Reshaping a nanobody against a pyridoxamine 5'-phosphate oxidase family protein

The starting design was a nanobody that sat across a helix and a neighbouring sheet of its target, a pyridoxamine 5'-phosphate oxidase family protein from Intrasporangiaceae. Every structure and effect on binding described here came from computation, and none was measured.

Target sequence: MTRGDGVVSKIGREESWQLLRSTSFGRIGYRLRGRTRITPVNYVVDGSRIVFRTAEGSKFFALKIEDDVALQTDHYDEDHAWSVLVHGIAREITDEPGTADVVARLRPWVPTRKDHVFAIDVDKVRGRRFVLDRSPDWAI

Starting nanobody: QVQLVESGGGLVQPRGSLRLSCAASGFKGKIYLMSWYRQAPGKEREMVSTIQVKNGNTNYSDSVKGRFTISRDNAKNTVYLHMNSLKPEDTAVYYCNAVTFLPAPWGQGTQVTVSS

Predicted complex (target, then binder):
């Protein structure tokens, strides 16, 4: 299909994973007391899963109760944008063998007293790219 | 127009060293990630190492950790793979890859052969 070549198009699975690997910052969506929450997250890709760290707090406890999560990352410049959305199951891996090596690649971002490490076992990856219409009105 | 050109491969003895280079040219937009992949005969292409262009963060496959080092010349869009302690299992065609807004073509690759 060529209709979306200049505006919006789908990104294949392999390319979506490459874009996920190209950055370390995104947003995680999760459930807390019946509400959908979205918070910033620093992450790394480890094989076919996504690893992040969180302090003990509402997000940590929410993930222990409902493990269905989404993660999203994107990039925007003057002409182009892309977005990658992941759905999967978060599980704690803090004490698993090999986790220390993966954690070393995470960057501290928010001071914490106790870190918990989670992996998202990815179910679906969806990428989109956008060609932005440049005009004087939006170029500020 | 967009090109990735790998070089520096060759025949080397076990425990030897090589430095691969990859020159990227013709890219008009931002490169987000540069990578090395390899493909041994009869096997699928596999990731070896990556480097995030924005922050310099590196990643390595388990099979090469501690032996290989990826680096980048920020001014030239050139990436290197410094391979030490080479093993026969490292024998493969090595390809570099660049992740940009649109997919970049693969280059021809460079052959690395480690004698057994």
């Amino acid at each position: 299909m060529t209709r979306g070549d200049g505006v919006v198009s789908k990104i294949g699975r392999e390319e979506s994973w490459q874009l996920l690997r190209s950055t370390s910052f995104g947003r995680i969506g999760y459930r807390l007391r019946g509400r959908t929450r979205i918070t910033p997250v620093n992450y790394v890709v480890d094989g076919s899963r996504i690893v992040f760290r969180t302090a003990e707090g509402s997000k940590f406890f929410a993930l222990k109760i409902e493990d269905d999560v989404a993660l999203q990352t994107d990039h925007y410049d003057e002409d182009h944008a892309w977005s990658v959305l992941v759905h999967g199951i978060a599980r704690e891996i803090t004490d698993e063998p090999g986790t220390a090596d993966v954690v070393a690649r995470l960057r501290p971002w928010v001071p914490t007293r106790k870190d918990h490490v989670f992996a998202i076992d990815v179910d679906k990856v969806r990428g989109r790219r956008f060609v932005l219409d440049r005009s004087p009105d939006w170029a500020i | 127009q967009v090109q990735l050109v790998e070089s520096g491969g060759g025949l080397v003895q076990p425990r030897g060293s090589l430095r691969l280079s990859c020159a990227a040219s013709g890219f008009k937009g931002k490169i987000y990630l540069m990578s090395w992949y390899r493909q041994a005969p009869g096997k699928e292409r596999e990731m070896v190492s990556t480097i995030q262009v924005k922050n310099g963060n590196t990643n390595y496959s388990d099979s090469v950790k501690g032996r290989f080092t990826i680096s980048r010349d920020n001014a030239k869009n050139t990436v290197y793979l410094h391979m030490n302690s080479l093993k026969p299992e490292d024998t493969a065609v090595y390809y570099c890859n660049a992740v940009t807004f649109l997919p970049a073509p693969w280059g021809q690759g460079t052959q690395v052969t480690v004698s057994s």

Residues are numbered sequentially along each chain, without an antibody numbering scheme. In CDR1, the binder's Tyr32 lay against the target's Leu19, His75 and Trp82, and Leu33 against Arg21 and Ser22. From CDR2, Gln52 hydrogen-bonded to the end of that helix and the loop beyond, while Asn59 bonded to the target's Arg105. CDR3 spanned the helix and sheet, with Phe101 by the target's His80 and Arg129. The framework added a hydrogen bond from Tyr37 to the target's Gln18 and a salt bridge from Lys65 to its Asp101.

The first design put isoleucine in place of Asn57 in CDR2, and predicted binding was essentially unchanged. The asparagine had only grazed the target's Ser24 and Arg107. Isoleucine rested against Arg107, but to no evident benefit.

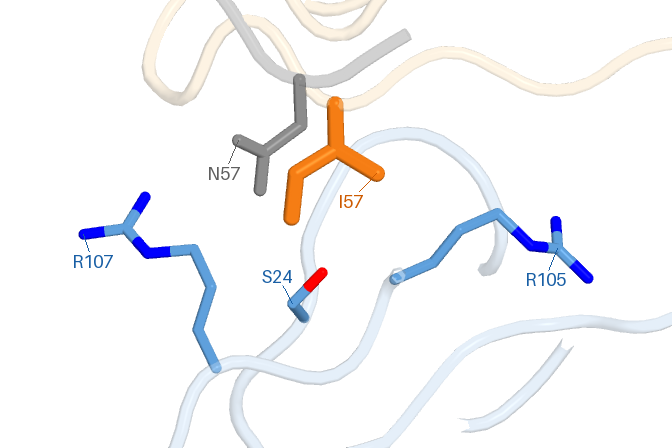
Isoleucine (orange) in place of Asn57 (gray), with the target's Ser24, Arg105 and Arg107 in blue. Throughout, dashed lines are the polar contacts of just the one model drawn; only those that persist from model to model count as bonds in the text.

With aspartate in place of Asn57 and serine in place of Asn97 in CDR3, the interface was modelled to bind no differently. Position 57 still brushed the target's Ser24, and position 97 its Gln18. The new negative charge found no salt bridge with the arginines nearby.

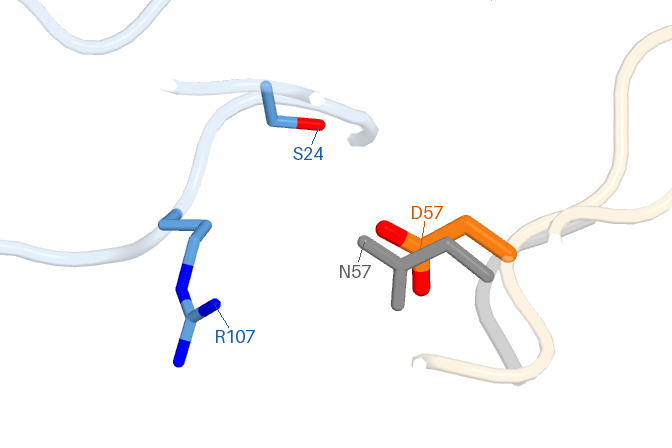
Aspartate in place of Asn57, with the target's Ser24 and Arg107.

With aspartate in place of Phe101, computed affinity declined. The ring had covered the target's His80, Ala81 and Arg129 through Val131, while its backbone bonded to Arg129. The variant could not be placed reliably, perhaps because a short, charged side chain is costly to bury where a greasy one had been.

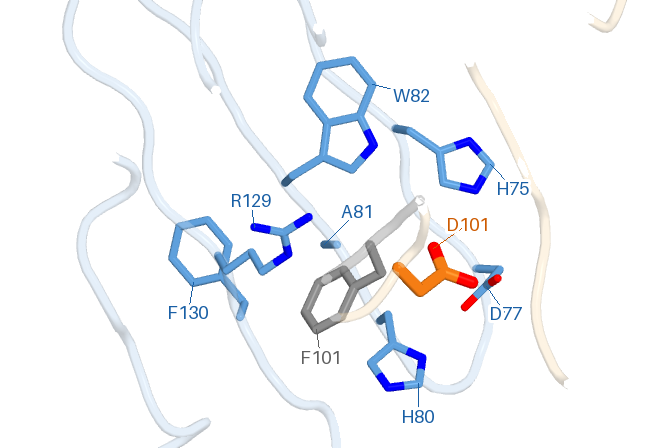
Aspartate in place of Phe101, with the target's His80, Ala81 and Arg129.

Next came tyrosine in place of Leu102 and arginine in place of Pro103, both in CDR3, and predicted binding suffered. The leucine had leaned on the target's Arg129 and the proline on its Glu15. No dependable pose emerged. Added bulk or the loss of proline's stiffness could be responsible, but the two changes cannot be separated.

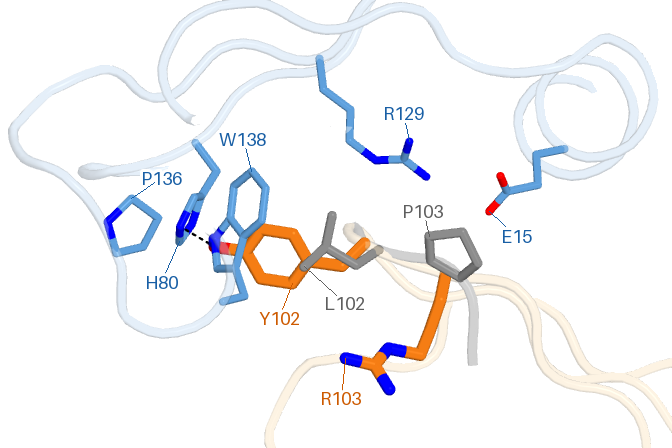
Tyrosine in place of Leu102 and arginine in place of Pro103, with the target's Glu15, His80 and Arg129.

For isoleucine in place of Leu33 together with arginine in place of Gln52, we'd expect much weaker binding. Both original residues had touched the target's Arg21 and Ser22, and the glutamine had also bonded to Thr23 and Ser24. The pair disturbed one small patch from two sides, and the binder's position became uncertain.

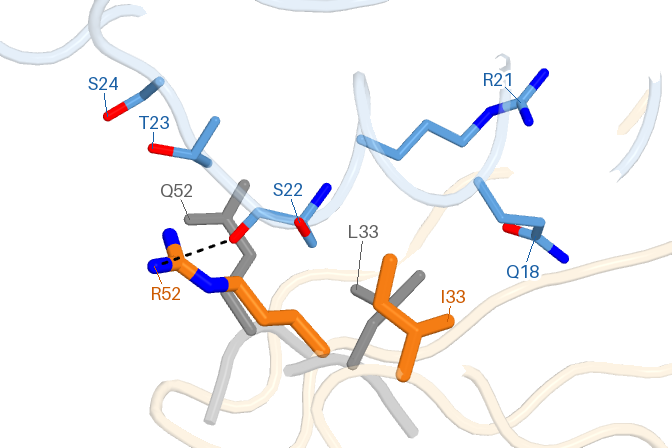
Isoleucine in place of Leu33 and arginine in place of Gln52, with the target's Arg21 through Ser24.

Histidine in place of Tyr32 brought a decrease in predicted binding. The smaller ring may have been unable to span the target's Leu19, His75 and Trp82 as tyrosine had, though there was no trustworthy pose to confirm this.

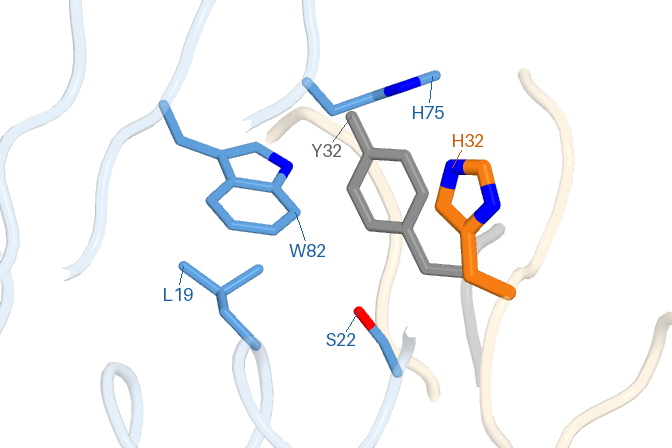
Histidine in place of Tyr32, with the target's Leu19, His75 and Trp82.

With asparagine in place of Gln52, the interface was modelled to bind far worse. Glutamine had hydrogen-bonded to the target's Ser24 and to the backbone of Arg21 and Thr23. Asparagine offers the same amide on a stalk one carbon shorter, and it gave no settled pose, which suggests that reach matters here.

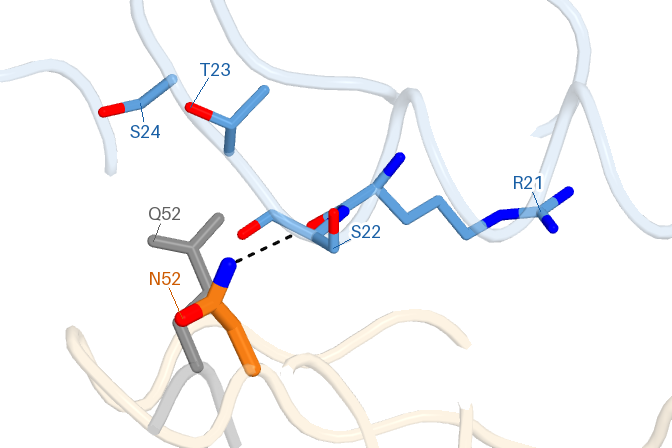
Asparagine in place of Gln52, with the target's Arg21 through Ser24.

With aspartate in place of Asn97 and valine in place of Phe101, computed affinity was on par with the starting design, still the best design so far. Position 97 stayed at the fringe of the target's Gln18. Valine kept the His80 contact and the backbone bond to Arg129 but gave up the ring's wider coverage. Elsewhere, the binder's Leu33, Ser35 and Tyr37 gained contacts with Gln18, while those to the target's Trp82 and Arg105 dropped away and packing on Thr23 loosened. The gains and losses may have cancelled.

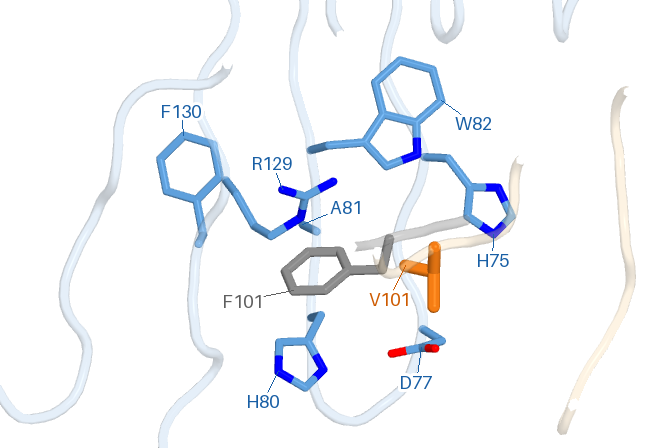
Valine in place of Phe101, with the target's His80, Ala81 and Arg129.

The next change, histidine in place of Asn59, enhanced predicted binding. Histidine kept the hydrogen bond to the target's Arg105 and also lay against that residue, so the ring probably added contact surface without sacrificing the polar link. This became the best design so far, and His59 was carried forward.

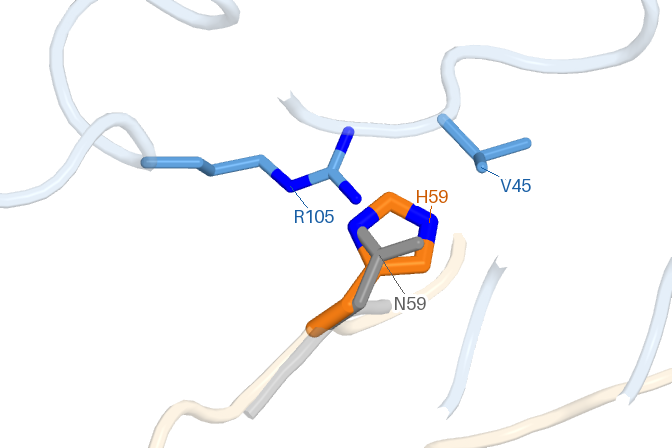
Histidine in place of Asn59, with the target's Val45 and Arg105.

For leucine in place of Tyr32, we'd expect far weaker binding than for the best design so far. The variant had no reliable placement. Leucine is shorter than tyrosine and has no polar tip, so greasiness alone seemed insufficient beside the target's Leu19, His75 and Trp82.

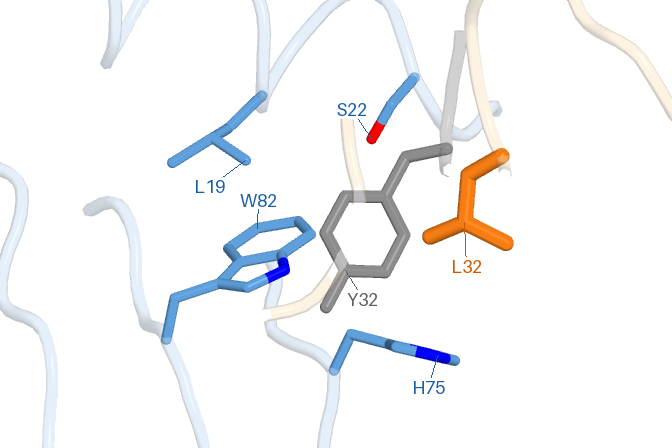
Leucine in place of Tyr32, with the target's Leu19, His75 and Trp82.

Isoleucine in place of Leu33, this time alone, caused a large drop in predicted binding, and the pose was unresolved. Isoleucine branches closer to the backbone, which may fit poorly against the target's Arg21 and Ser22. This change could have accounted for the earlier paired result by itself, leaving arginine's effect at position 52 unknown.

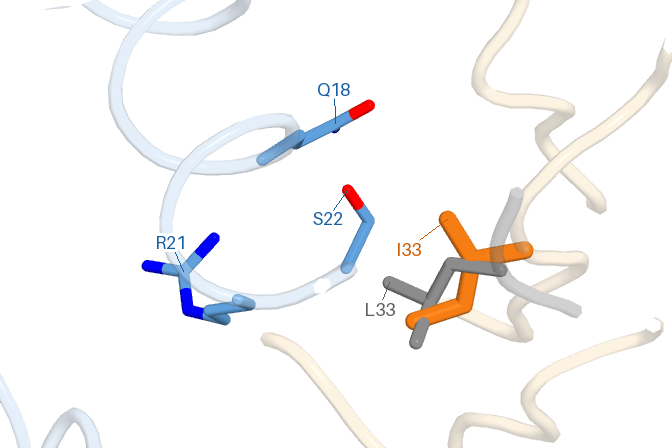
Isoleucine in place of Leu33, with the target's Gln18, Arg21 and Ser22.

With arginine in place of Tyr32 and methionine in place of Phe101, the interface was modelled to bind better. Arginine gave up the target's Leu19 and Trp82 but touched and hydrogen-bonded to His75. Methionine left Phe130 and Val131 to lie along His75, Tyr76, Asp77, His80 and Ala81, keeping the backbone bond to Arg129. The binder's Leu33 and Ser35 picked up the target's Gln18 and Tyr37 bonded to its Glu14, although Gln52 lost some of its hold on Ser22 through Ser24. Two long, flexible side chains may have let the binder settle better, but neither can be credited alone. Both were kept in the new best design so far.

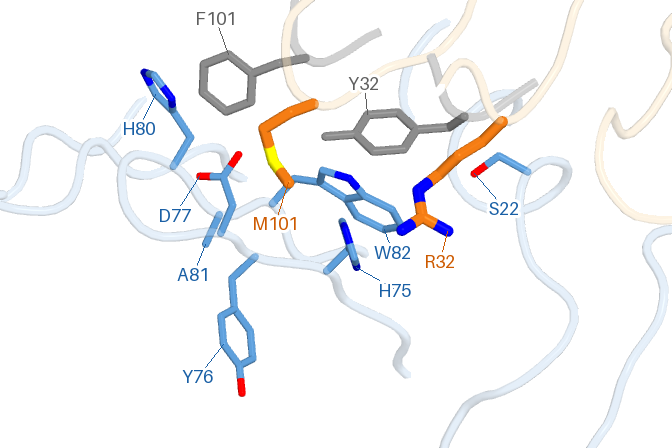
Arginine in place of Tyr32 and methionine in place of Phe101, with the target's His75, Tyr76, Asp77 and His80.

With leucine in place of Met101, computed affinity fell below that of the best design so far. Leucine retained most of the patch but lost the target's Tyr76 and the backbone bond to Arg129, and a new contact between the binder's Asn57 and the target's Arg105 did not compensate. Methionine's slender, unbranched chain probably fitted this spot more easily.

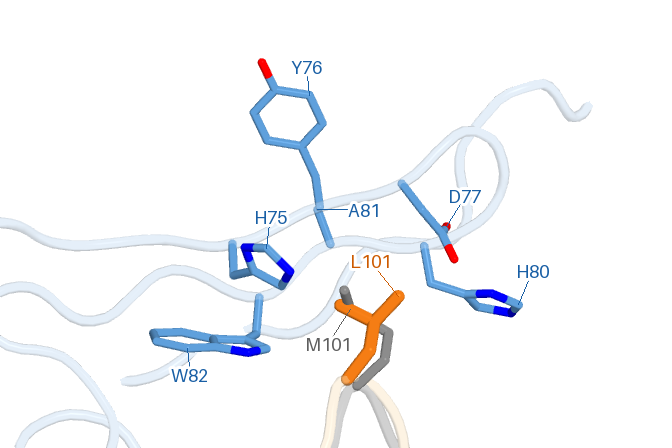
Leucine in place of Met101, with the target's His75, Tyr76, Asp77 and His80.

Then came asparagine in place of Ser35 in CDR1, which sharply impaired predicted binding. Serine had hydrogen-bonded to the target's Gln18, whereas asparagine hardly met it. The larger amide presumably could not adopt the geometry available to a small hydroxyl.

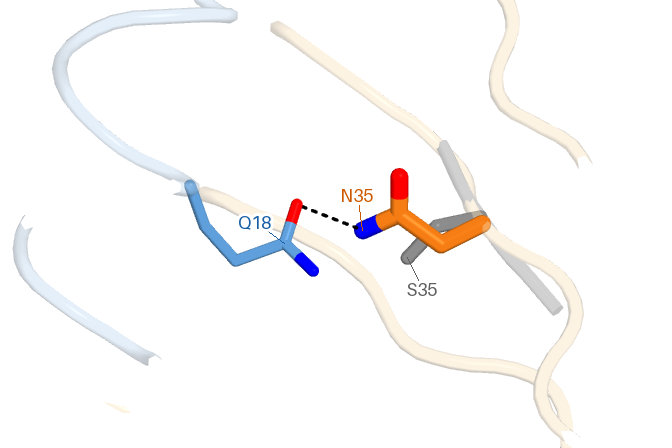
Asparagine in place of Ser35, with the target's Gln18.

For serine in place of Leu102, we'd expect weaker binding. By now the leucine rested on the target's His80. Serine lost that contact and only skimmed Arg129, probably being too small to cover the ring. The binder's Asn57 again met the target's Arg105 without making up the difference.

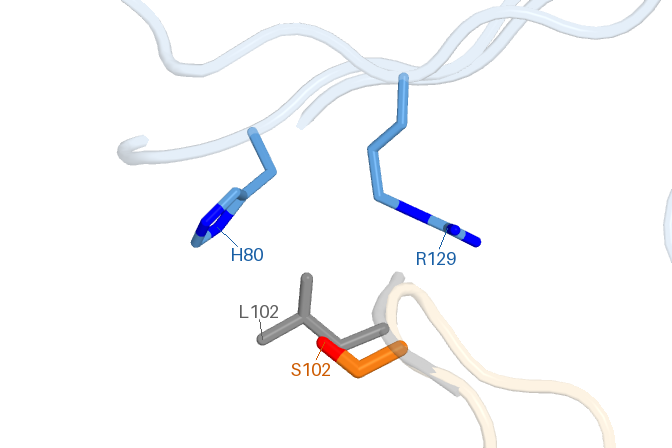
Serine in place of Leu102, with the target's His80 and Arg129.

Glutamine in place of His59, combined with asparagine in place of Leu102, decreased predicted binding. His59 had been only lightly engaged in the best design so far, and glutamine gained packing and a hydrogen bond to the backbone of the target's Val45. Asparagine, however, all but left His80. The binder's Met47 and Pro103 picked up the target's Arg21 and Glu15 respectively, while Ser35 and Tyr37 lost their bonds to Gln18. The losses apparently outweighed the gains, though neither change can be singled out.

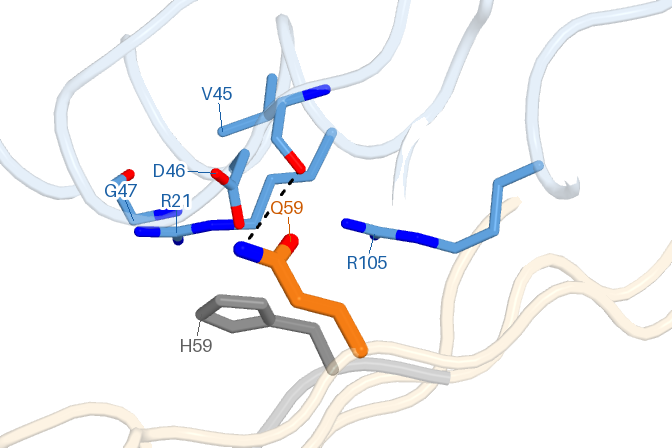
Glutamine in place of His59, with the target's Arg21, Val45 and Arg105.

With arginine in place of Leu102, the interface was modelled to bind worse. Both side chains lay against the target's His80, so the contacts do not explain the decline. A positive charge near the target's Arg129 is one possible cause.

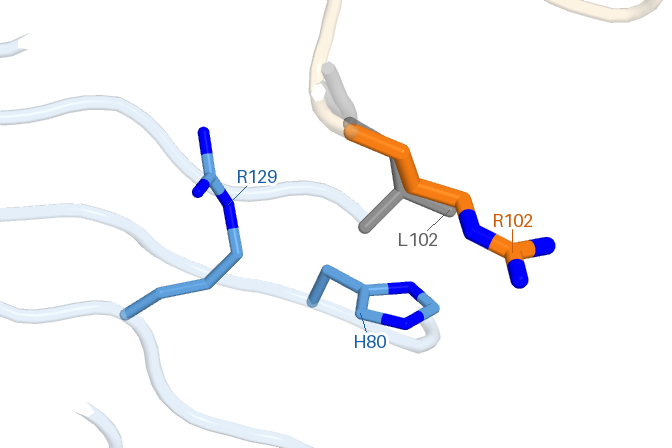
Arginine in place of Leu102, with the target's His80 and Arg129.

When isoleucine in place of Asn57 was tried again, computed affinity improved over the best design so far. Asparagine had grazed the target's Arg105, and isoleucine only brushed Ser24, Val44 and Arg105. Nearby, however, the binder's Gln52 regained its contact with Ser22 and its bond to Ser24, and His59 settled against the target's Arg21. The benefit may therefore have been indirect. The change was kept, having made no clear difference in the starting design.

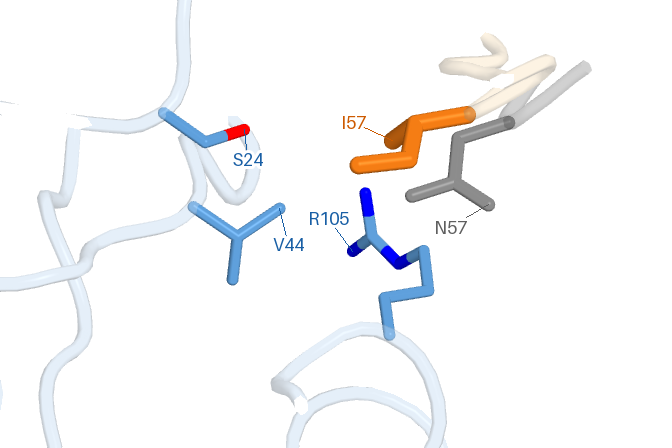
Isoleucine in place of Asn57, with the target's Ser24, Val44 and Arg105.

That design, carrying Arg32, Ile57, His59 and Met101, was the best overall. It was predicted to bind far better than the start, with moderate confidence in its modelled interface.

Final nanobody: QVQLVESGGGLVQPRGSLRLSCAASGFKGKIRLMSWYRQAPGKEREMVSTIQVKNGITHYSDSVKGRFTISRDNAKNTVYLHMNSLKPEDTAVYYCNAVTMLPAPWGQGTQVTVSS

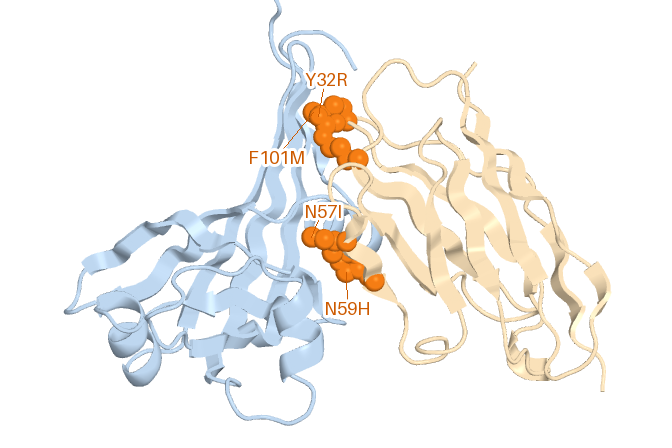
The final complex, with the target pale blue, the binder pale orange and the side chains that differ from the start as orange spheres.

Against this target, the predictions favor a precise fit along the helix: binder Leu33 against Gln18, Arg21 and Ser22, small Ser35 and framework Tyr37 bonding to Gln18, and Gln52 reaching the target's Arg21 through Ser24. On the sheet side, they favor binder Arg32 paired with Met101 around the target's His75 and His80, with the backbone bond to Arg129 intact and Leu102 covering His80. At the edge of CDR2 they favor histidine at 59 and, with the other changes present, isoleucine at 57. They argue against isoleucine at 33, asparagine at 35 or 52, histidine or leucine at 32, aspartate or leucine at 101, and polar or charged replacements at 102. Several of those look conservative, but at this interface length and branching appear to matter as much as chemical class.